# Side-chain swaps in a minibinder against a YlxR family protein

The target is a YlxR family protein from Eubacteriales.

Target sequence: MIYLEMTKNKTFERKCVACRSFHNKYEMLRLAKTEEGVFIDKDQKIQGRGSYVCNNEECINHAIEKNLFKKSLKCNIDNETLEELRNVKKE

Starting binder sequence: EEEEQELFMLLLLDMFENDPRGFSRFLRRNYGLSPRQFRRLRRFRFRRWRRRLRRAIENGDEDFDYNDFMDNFDNYVFRYVQ

Every structure here is a computed model of target and binder, and every binding outcome is a prediction from those models, not a measurement.

## Trial 1

The Q5F and Y66Q variant is set against the starting design, and its predicted binding is far inferior. Binder Q5 in helix 1 and Y66 in helix 5 both rest against target F22. The new phenylalanine keeps that contact, while Q66 only grazes target K15 and F22. Neither swap can be blamed alone, and the starting sequence remains the working design.

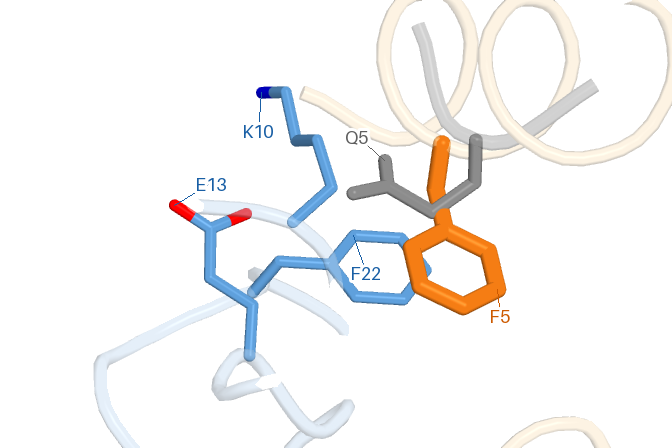
Q5F near target K10, E13 and F22, with the old side chain gray, the new one orange and target residues blue. Each close-up shows one of several predicted models, with close polar atoms joined by dashes; a bond that most other predictions lack is treated as absent in the text.

## Trial 2

R29E is worth a look, because it hardly moves predicted binding. Binder R29, in helix 2, only brushes target L4, and glutamate makes no lasting contact. The position seems peripheral enough to tolerate a charge reversal. The swap is not kept.

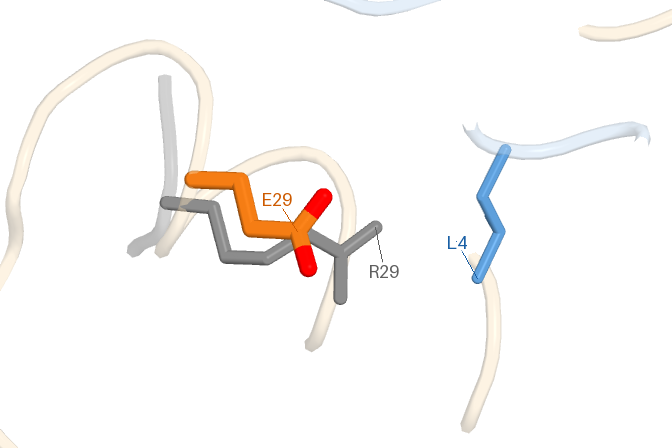
R29E beside target L4.

## Trial 3

N30Y with N67F likely disfavors complex formation by a wide margin. In helix 2, binder N30 hydrogen-bonds to target T11. In helix 5, binder N67 lies against target R14, K15 and Y52 and hydrogen-bonds to the K15 backbone. The variant cannot be placed reliably and is dropped. Bulky rings may not suit these small polar sites, though either swap could be responsible.

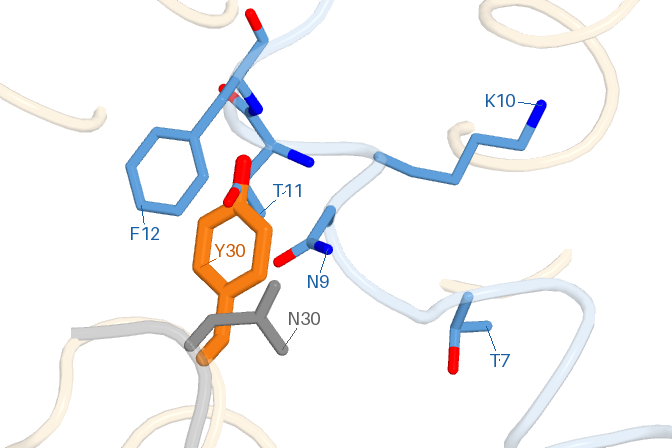
N30Y laid onto the earlier design's pose, near target N9, T11 and F12.

## Trial 4

D71W is classed as strongly affinity-reducing in the prediction. Binder D71, in helix 5, forms salt bridges with target R14 and R30 and a hydrogen bond with target Y52. With tryptophan, no dependable arrangement emerges, plausibly because a large neutral ring cannot replace a compact carboxylate among arginines. D71 stays.

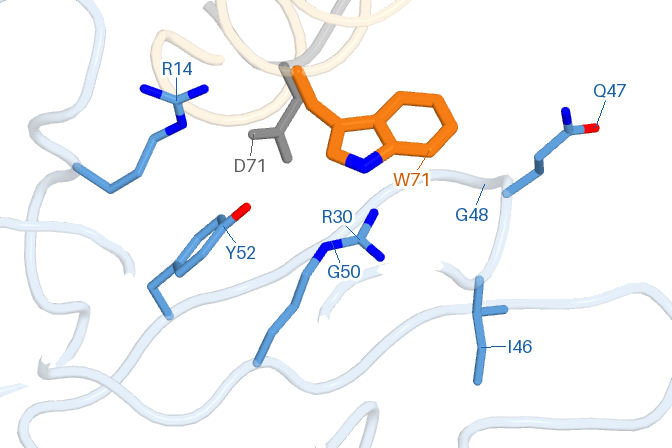
D71W among target R14, R30, Q47 and Y52.

## Trial 5

The R28Y, R29E and Q37R variant is set against the working design, and its predicted binding is superior. None of the new side chains, at 28 and 29 in helix 2 and 37 in helix 3, consistently touches the target, so their contacts do not explain the gain.

Elsewhere, binder D71 gains a salt bridge with target K25 and binder D74 meets target F12, while binder M70 leaves target T11. All three swaps are carried forward.

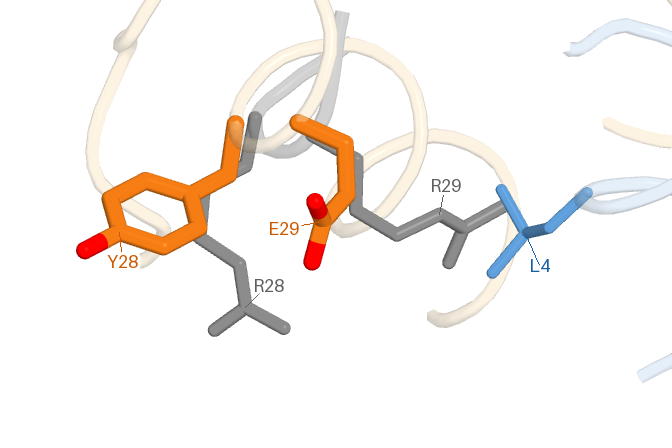
R29E and R28Y with target L4.

## Trial 6

E1F with N30L is worth a look, because it severely impairs modelled binding. At the binder's N-terminus, E1 skims target F22, and phenylalanine loses even that. Binder L30 sits against target K8 and T11 but cannot make asparagine's hydrogen bond to T11. The salt bridge from binder E2 to target K15 also disappears. These polar losses may be the cost, and both swaps are discarded.

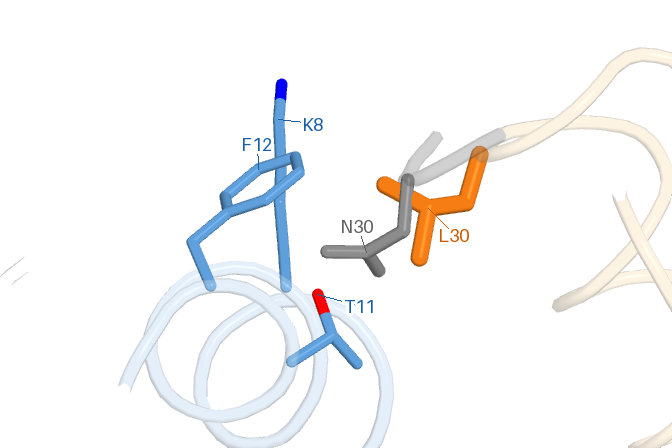
N30L near target K8, T11 and F12.

## Trial 7

Together, F26Y, N30E and M70F are expected to disfavor complex formation greatly. Binder F26 and N30, in helix 2, both contact target T11, while binder M70 in helix 5 lies against target R14 and makes a backbone hydrogen bond to it. The variant adds a hydroxyl, a charge and a rigid ring, but its placement is too uncertain to show which matters. None is kept.

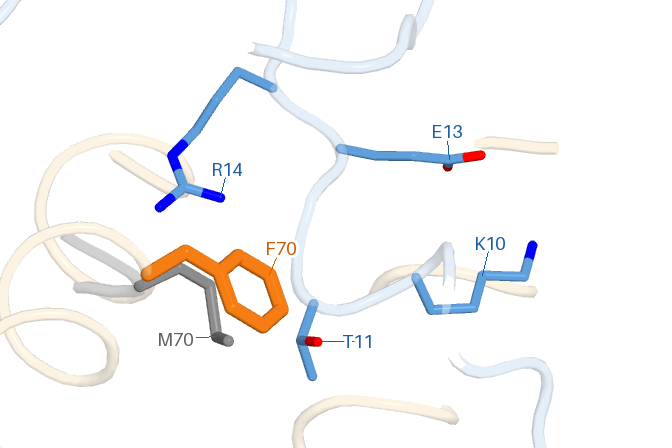
M70F near target K10, T11, E13 and R14.

## Trial 8

The pair D74T and N75D is classed as sharply reducing predicted affinity. In helix 5, binder D74 forms salt bridges with target R14 and K25 and touches target F12. Neutral threonine only grazes target T11 and R14. Binder position 75 brushes target Q47 either way. The lost charge pairing is the likelier cause, with an acid one position along apparently no substitute. Both swaps are dropped.

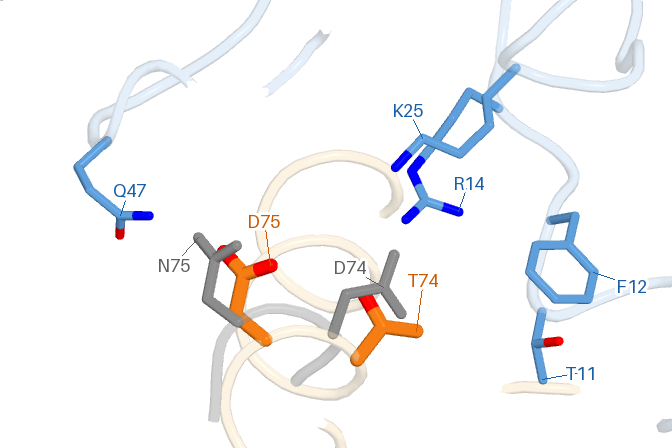
D74T and N75D with target F12, R14, K25 and Q47.

## Trial 9

The Q5E and F78L variant is compared with the working design, and its computed binding is far inferior. Binder Q5 hydrogen-bonds to target E13, and binder F78 in helix 5 rests on target F12. Glutamate might repel E13, and leucine might fall short of F12, but the variant gives no trustworthy pose to check. The working design stands.

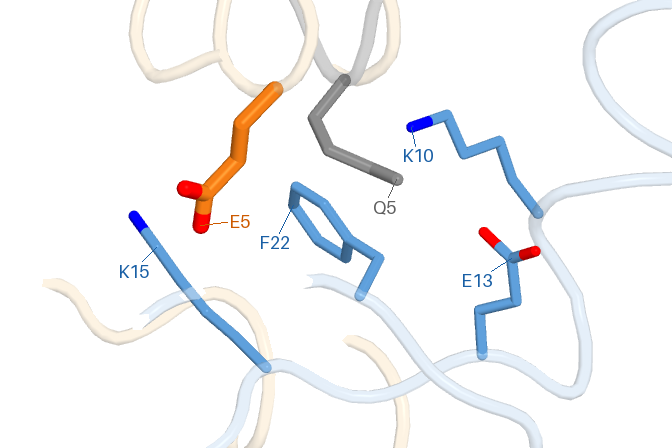
Q5E near target K10, E13, K15 and F22.

## Trial 10

Y66S is worth a look, because it improves predicted binding. Binder Y66 lies against target F22, which the small serine scarcely reaches. Meanwhile, binder Q5 trades its hydrogen bond to target E13 for one to the backbone of target K10, and binder F8 gains contact with target L4. Removing the ring may let helix 1 settle more favorably. Y66S joins the working design.

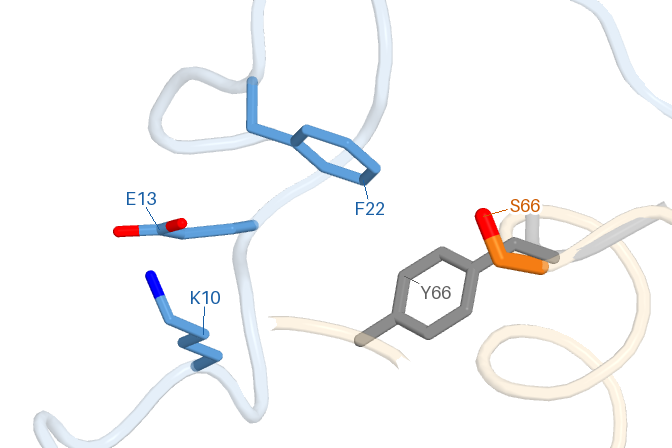
Y66S near target K10, E13 and F22.

## Trial 11

Q5H with E6L likely favors complex formation. Binder H5 keeps glutamine's contacts with target K10 and F22 but hydrogen-bonds to target E13 instead of the K10 backbone. Binder position 6, also in helix 1, has no lasting contact before or after. Elsewhere, binder Y31 gains a hydrogen bond to target T11.

Histidine offers both a flat ring and a hydrogen-bond donor, which may suit this mixed patch, although its effect cannot be separated from leucine's. Both swaps are carried forward.

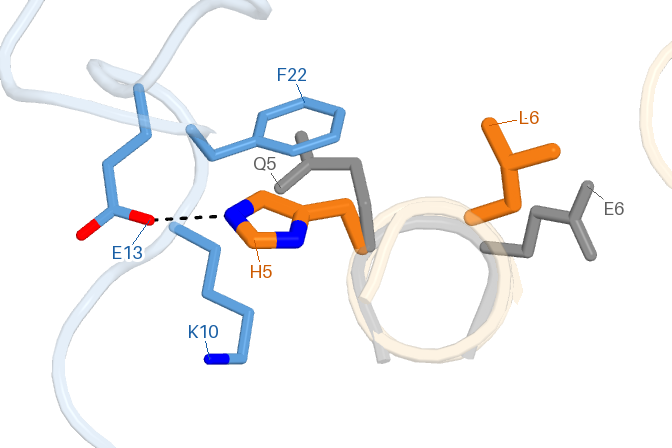
Q5H and E6L with target K10, E13 and F22.

## Trial 12

The pair H5E and F78L is classed as affinity-reducing in the model. Binder E5 gains a salt bridge with target K10 but puts its negative charge beside target E13, where histidine made a hydrogen bond. Binder L78 loses phenylalanine's contact with target F12. Repulsion, lost packing or both could outweigh the new bridge. Neither swap is kept.

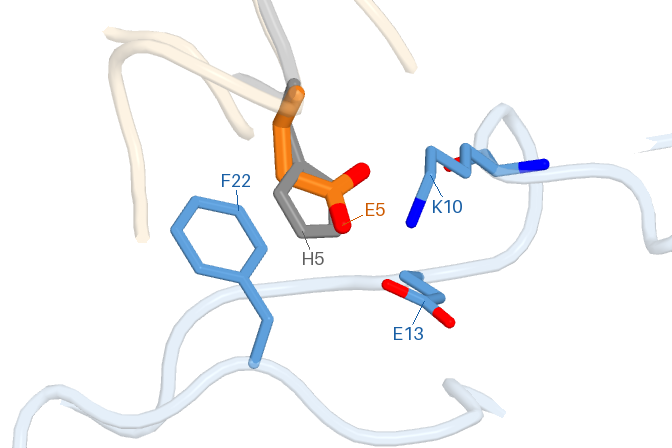
H5E near target K10, E13 and F22.

## Trial 13

The M15W variant is set against the working design, and its predicted binding is far inferior. Binder M15, in helix 1, nestles against target L4. Tryptophan finds no stable contact, the pose shifts, and binder F26 leaves target N9 and T11. The site probably accommodates a slim, flexible chain better than a broad ring. M15 stays.

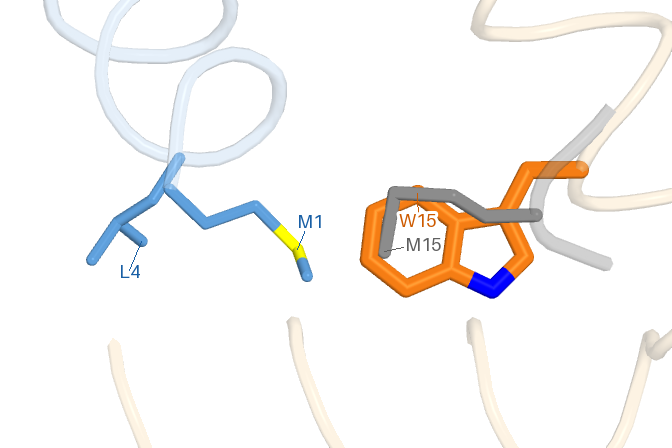
M15W beside target M1 and L4.

## Trial 14

E1Q is worth a look, because it leaves predicted binding about the same. Binder E1 lies against target F22, which glutamine touches only lightly. Neither that contact nor the side chain's charge seems important at this end of the chain. The working design keeps E1.

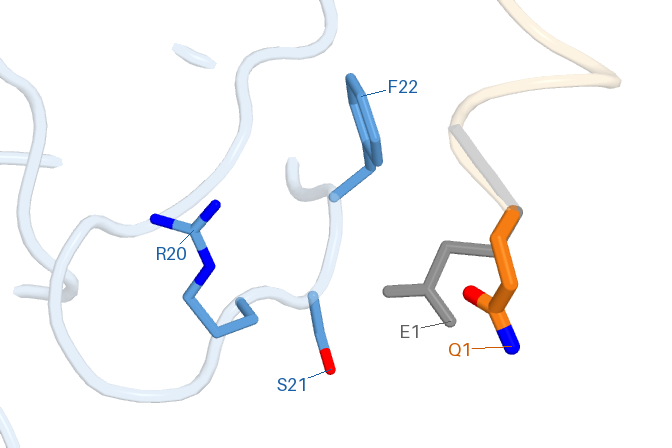
E1Q near target R20, S21 and F22.

## Trial 15

Together, E4D, R25K and N75T likely leave complex formation about unchanged. Binder position 4, in helix 1, grazes target K10 with either acid. In helix 2, lysine loses binder R25's salt bridge to target E5, and binder T75 loses a faint contact with target Q47. That bridge appears dispensable here, perhaps because water competes well for surface charges. The swaps are not adopted.

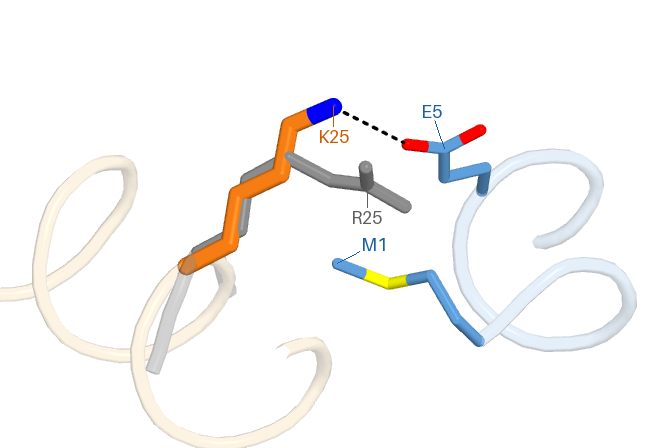
R25K near target M1 and E5.

## Trial 16

The combination of H5E, L12G and R25H is classed as greatly reducing expected affinity. It replaces binder H5, which hydrogen-bonds to target E13, binder L12, which touches target L4, and binder R25, which pairs with target E5. No reliable complex results. Glycine removes a hydrophobic side chain and may loosen helix 1, but the other swaps could contribute. All are discarded.

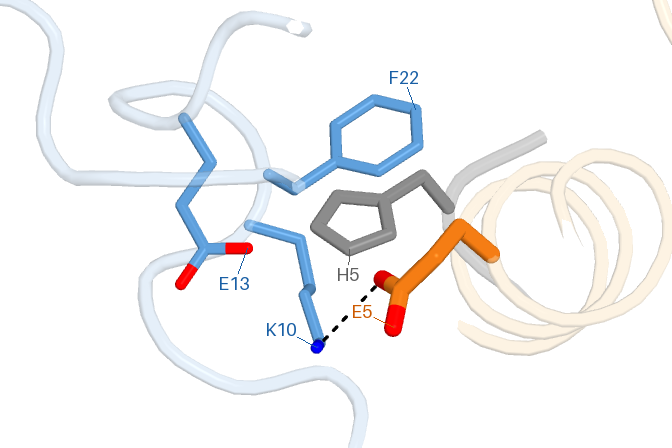
H5E with target K10, E13 and F22.

## Trial 17

The E2W and M70W variant is compared with the working design, and its modelled binding is inferior. In helix 1, binder W2 still touches target F22 but loses glutamate's salt bridge to target K15. Binder W70 spreads across target K10, T11 and R14, yet the backbone hydrogen bond to R14 is gone, as is binder Y31's bond to target T11. The extra packing seemingly fails to repay these polar losses, and neither swap is kept.

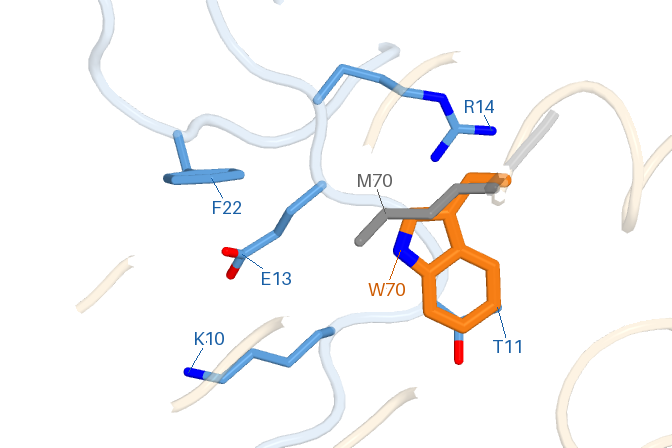
M70W among target K10, T11, E13 and R14.

## Trial 18

D65Q is worth a look, because it severely impairs predicted binding. Binder D65, in the loop before helix 5, forms a salt bridge with target R49. Glutamine manages only a hydrogen bond, and binder D68 no longer lies against that arginine. This single swap suggests that the site needs a negative charge and that polarity alone is insufficient. D65 stays.

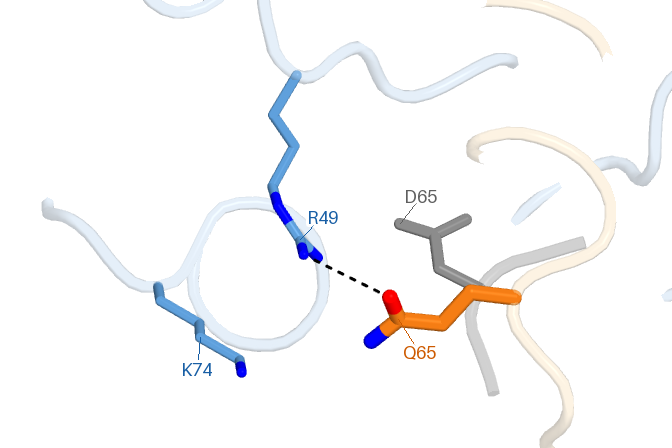
D65Q near target R49 and K74.

## Trial 19

F8V with R25Q likely disfavors complex formation. In helix 1, binder F8 spans target L4, N9, K10 and T11, whereas valine reaches just target T7 and K10. Binder Q25 loses the salt bridge to target E5. Since losing that bridge is tolerated in trial 15, the missing ring is the stronger suspect, though it is not tested alone. Both swaps are dropped.

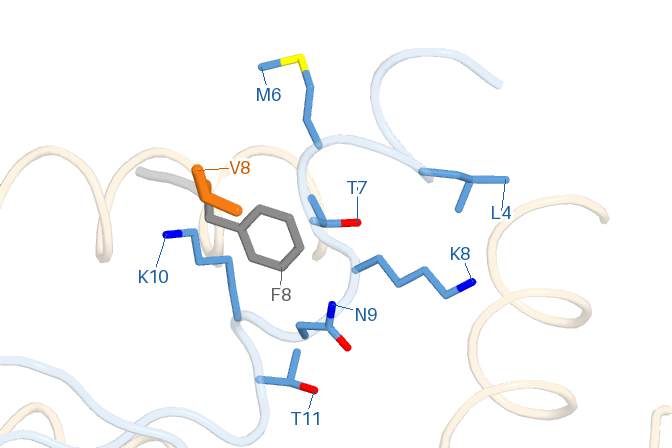
F8V among target L4, T7, N9, K10 and T11.

## The final design and what the target wants

The best design is the one from trial 11, carrying Q5H, E6L, R28Y, R29E, Q37R and Y66S. Its predicted binding is far better than the starting design's, and its interface is modelled with confidence.

Final binder sequence: EEEEHLLFMLLLLDMFENDPRGFSRFLYENYGLSPRRFRRLRRFRFRRWRRRLRRAIENGDEDFDSNDFMDNFDNYVFRYVQ

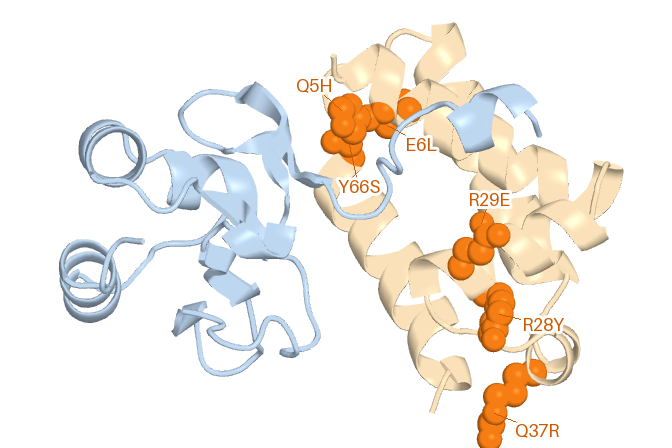
The final complex, with the target pale blue, the binder pale orange and side chains that differ from the start as orange spheres.

The predictions favor acidic side chains facing the target's basic residues: binder D65 and D68 at target R49, binder D71 at target R14 and R30, and binder D74 at target R14 and K25. Single swaps support D65 and D71 most directly. Binder N30 and N67 supply hydrogen bonds and appear best left as asparagines, though they change only alongside other positions.

Along the target's N-terminal stretch, the predictions favor well-fitted hydrophobic groups: binder F8, L12 and M15 around target L4, binder F26 by target N9 and T11, and binder F78 on target F12. Only M15 is tested alone. Near target F22, they favor a small serine at binder position 66 and, less certainly, a hydrogen-bond donor such as histidine at binder position 5.

The models argue against neutralizing the interface aspartates, placing an acid beside target E13, or putting tryptophan at binder position 15 or 71. More tentatively, they also discourage shrinking binder F8 or L12 and adding a large ring at binder position 70.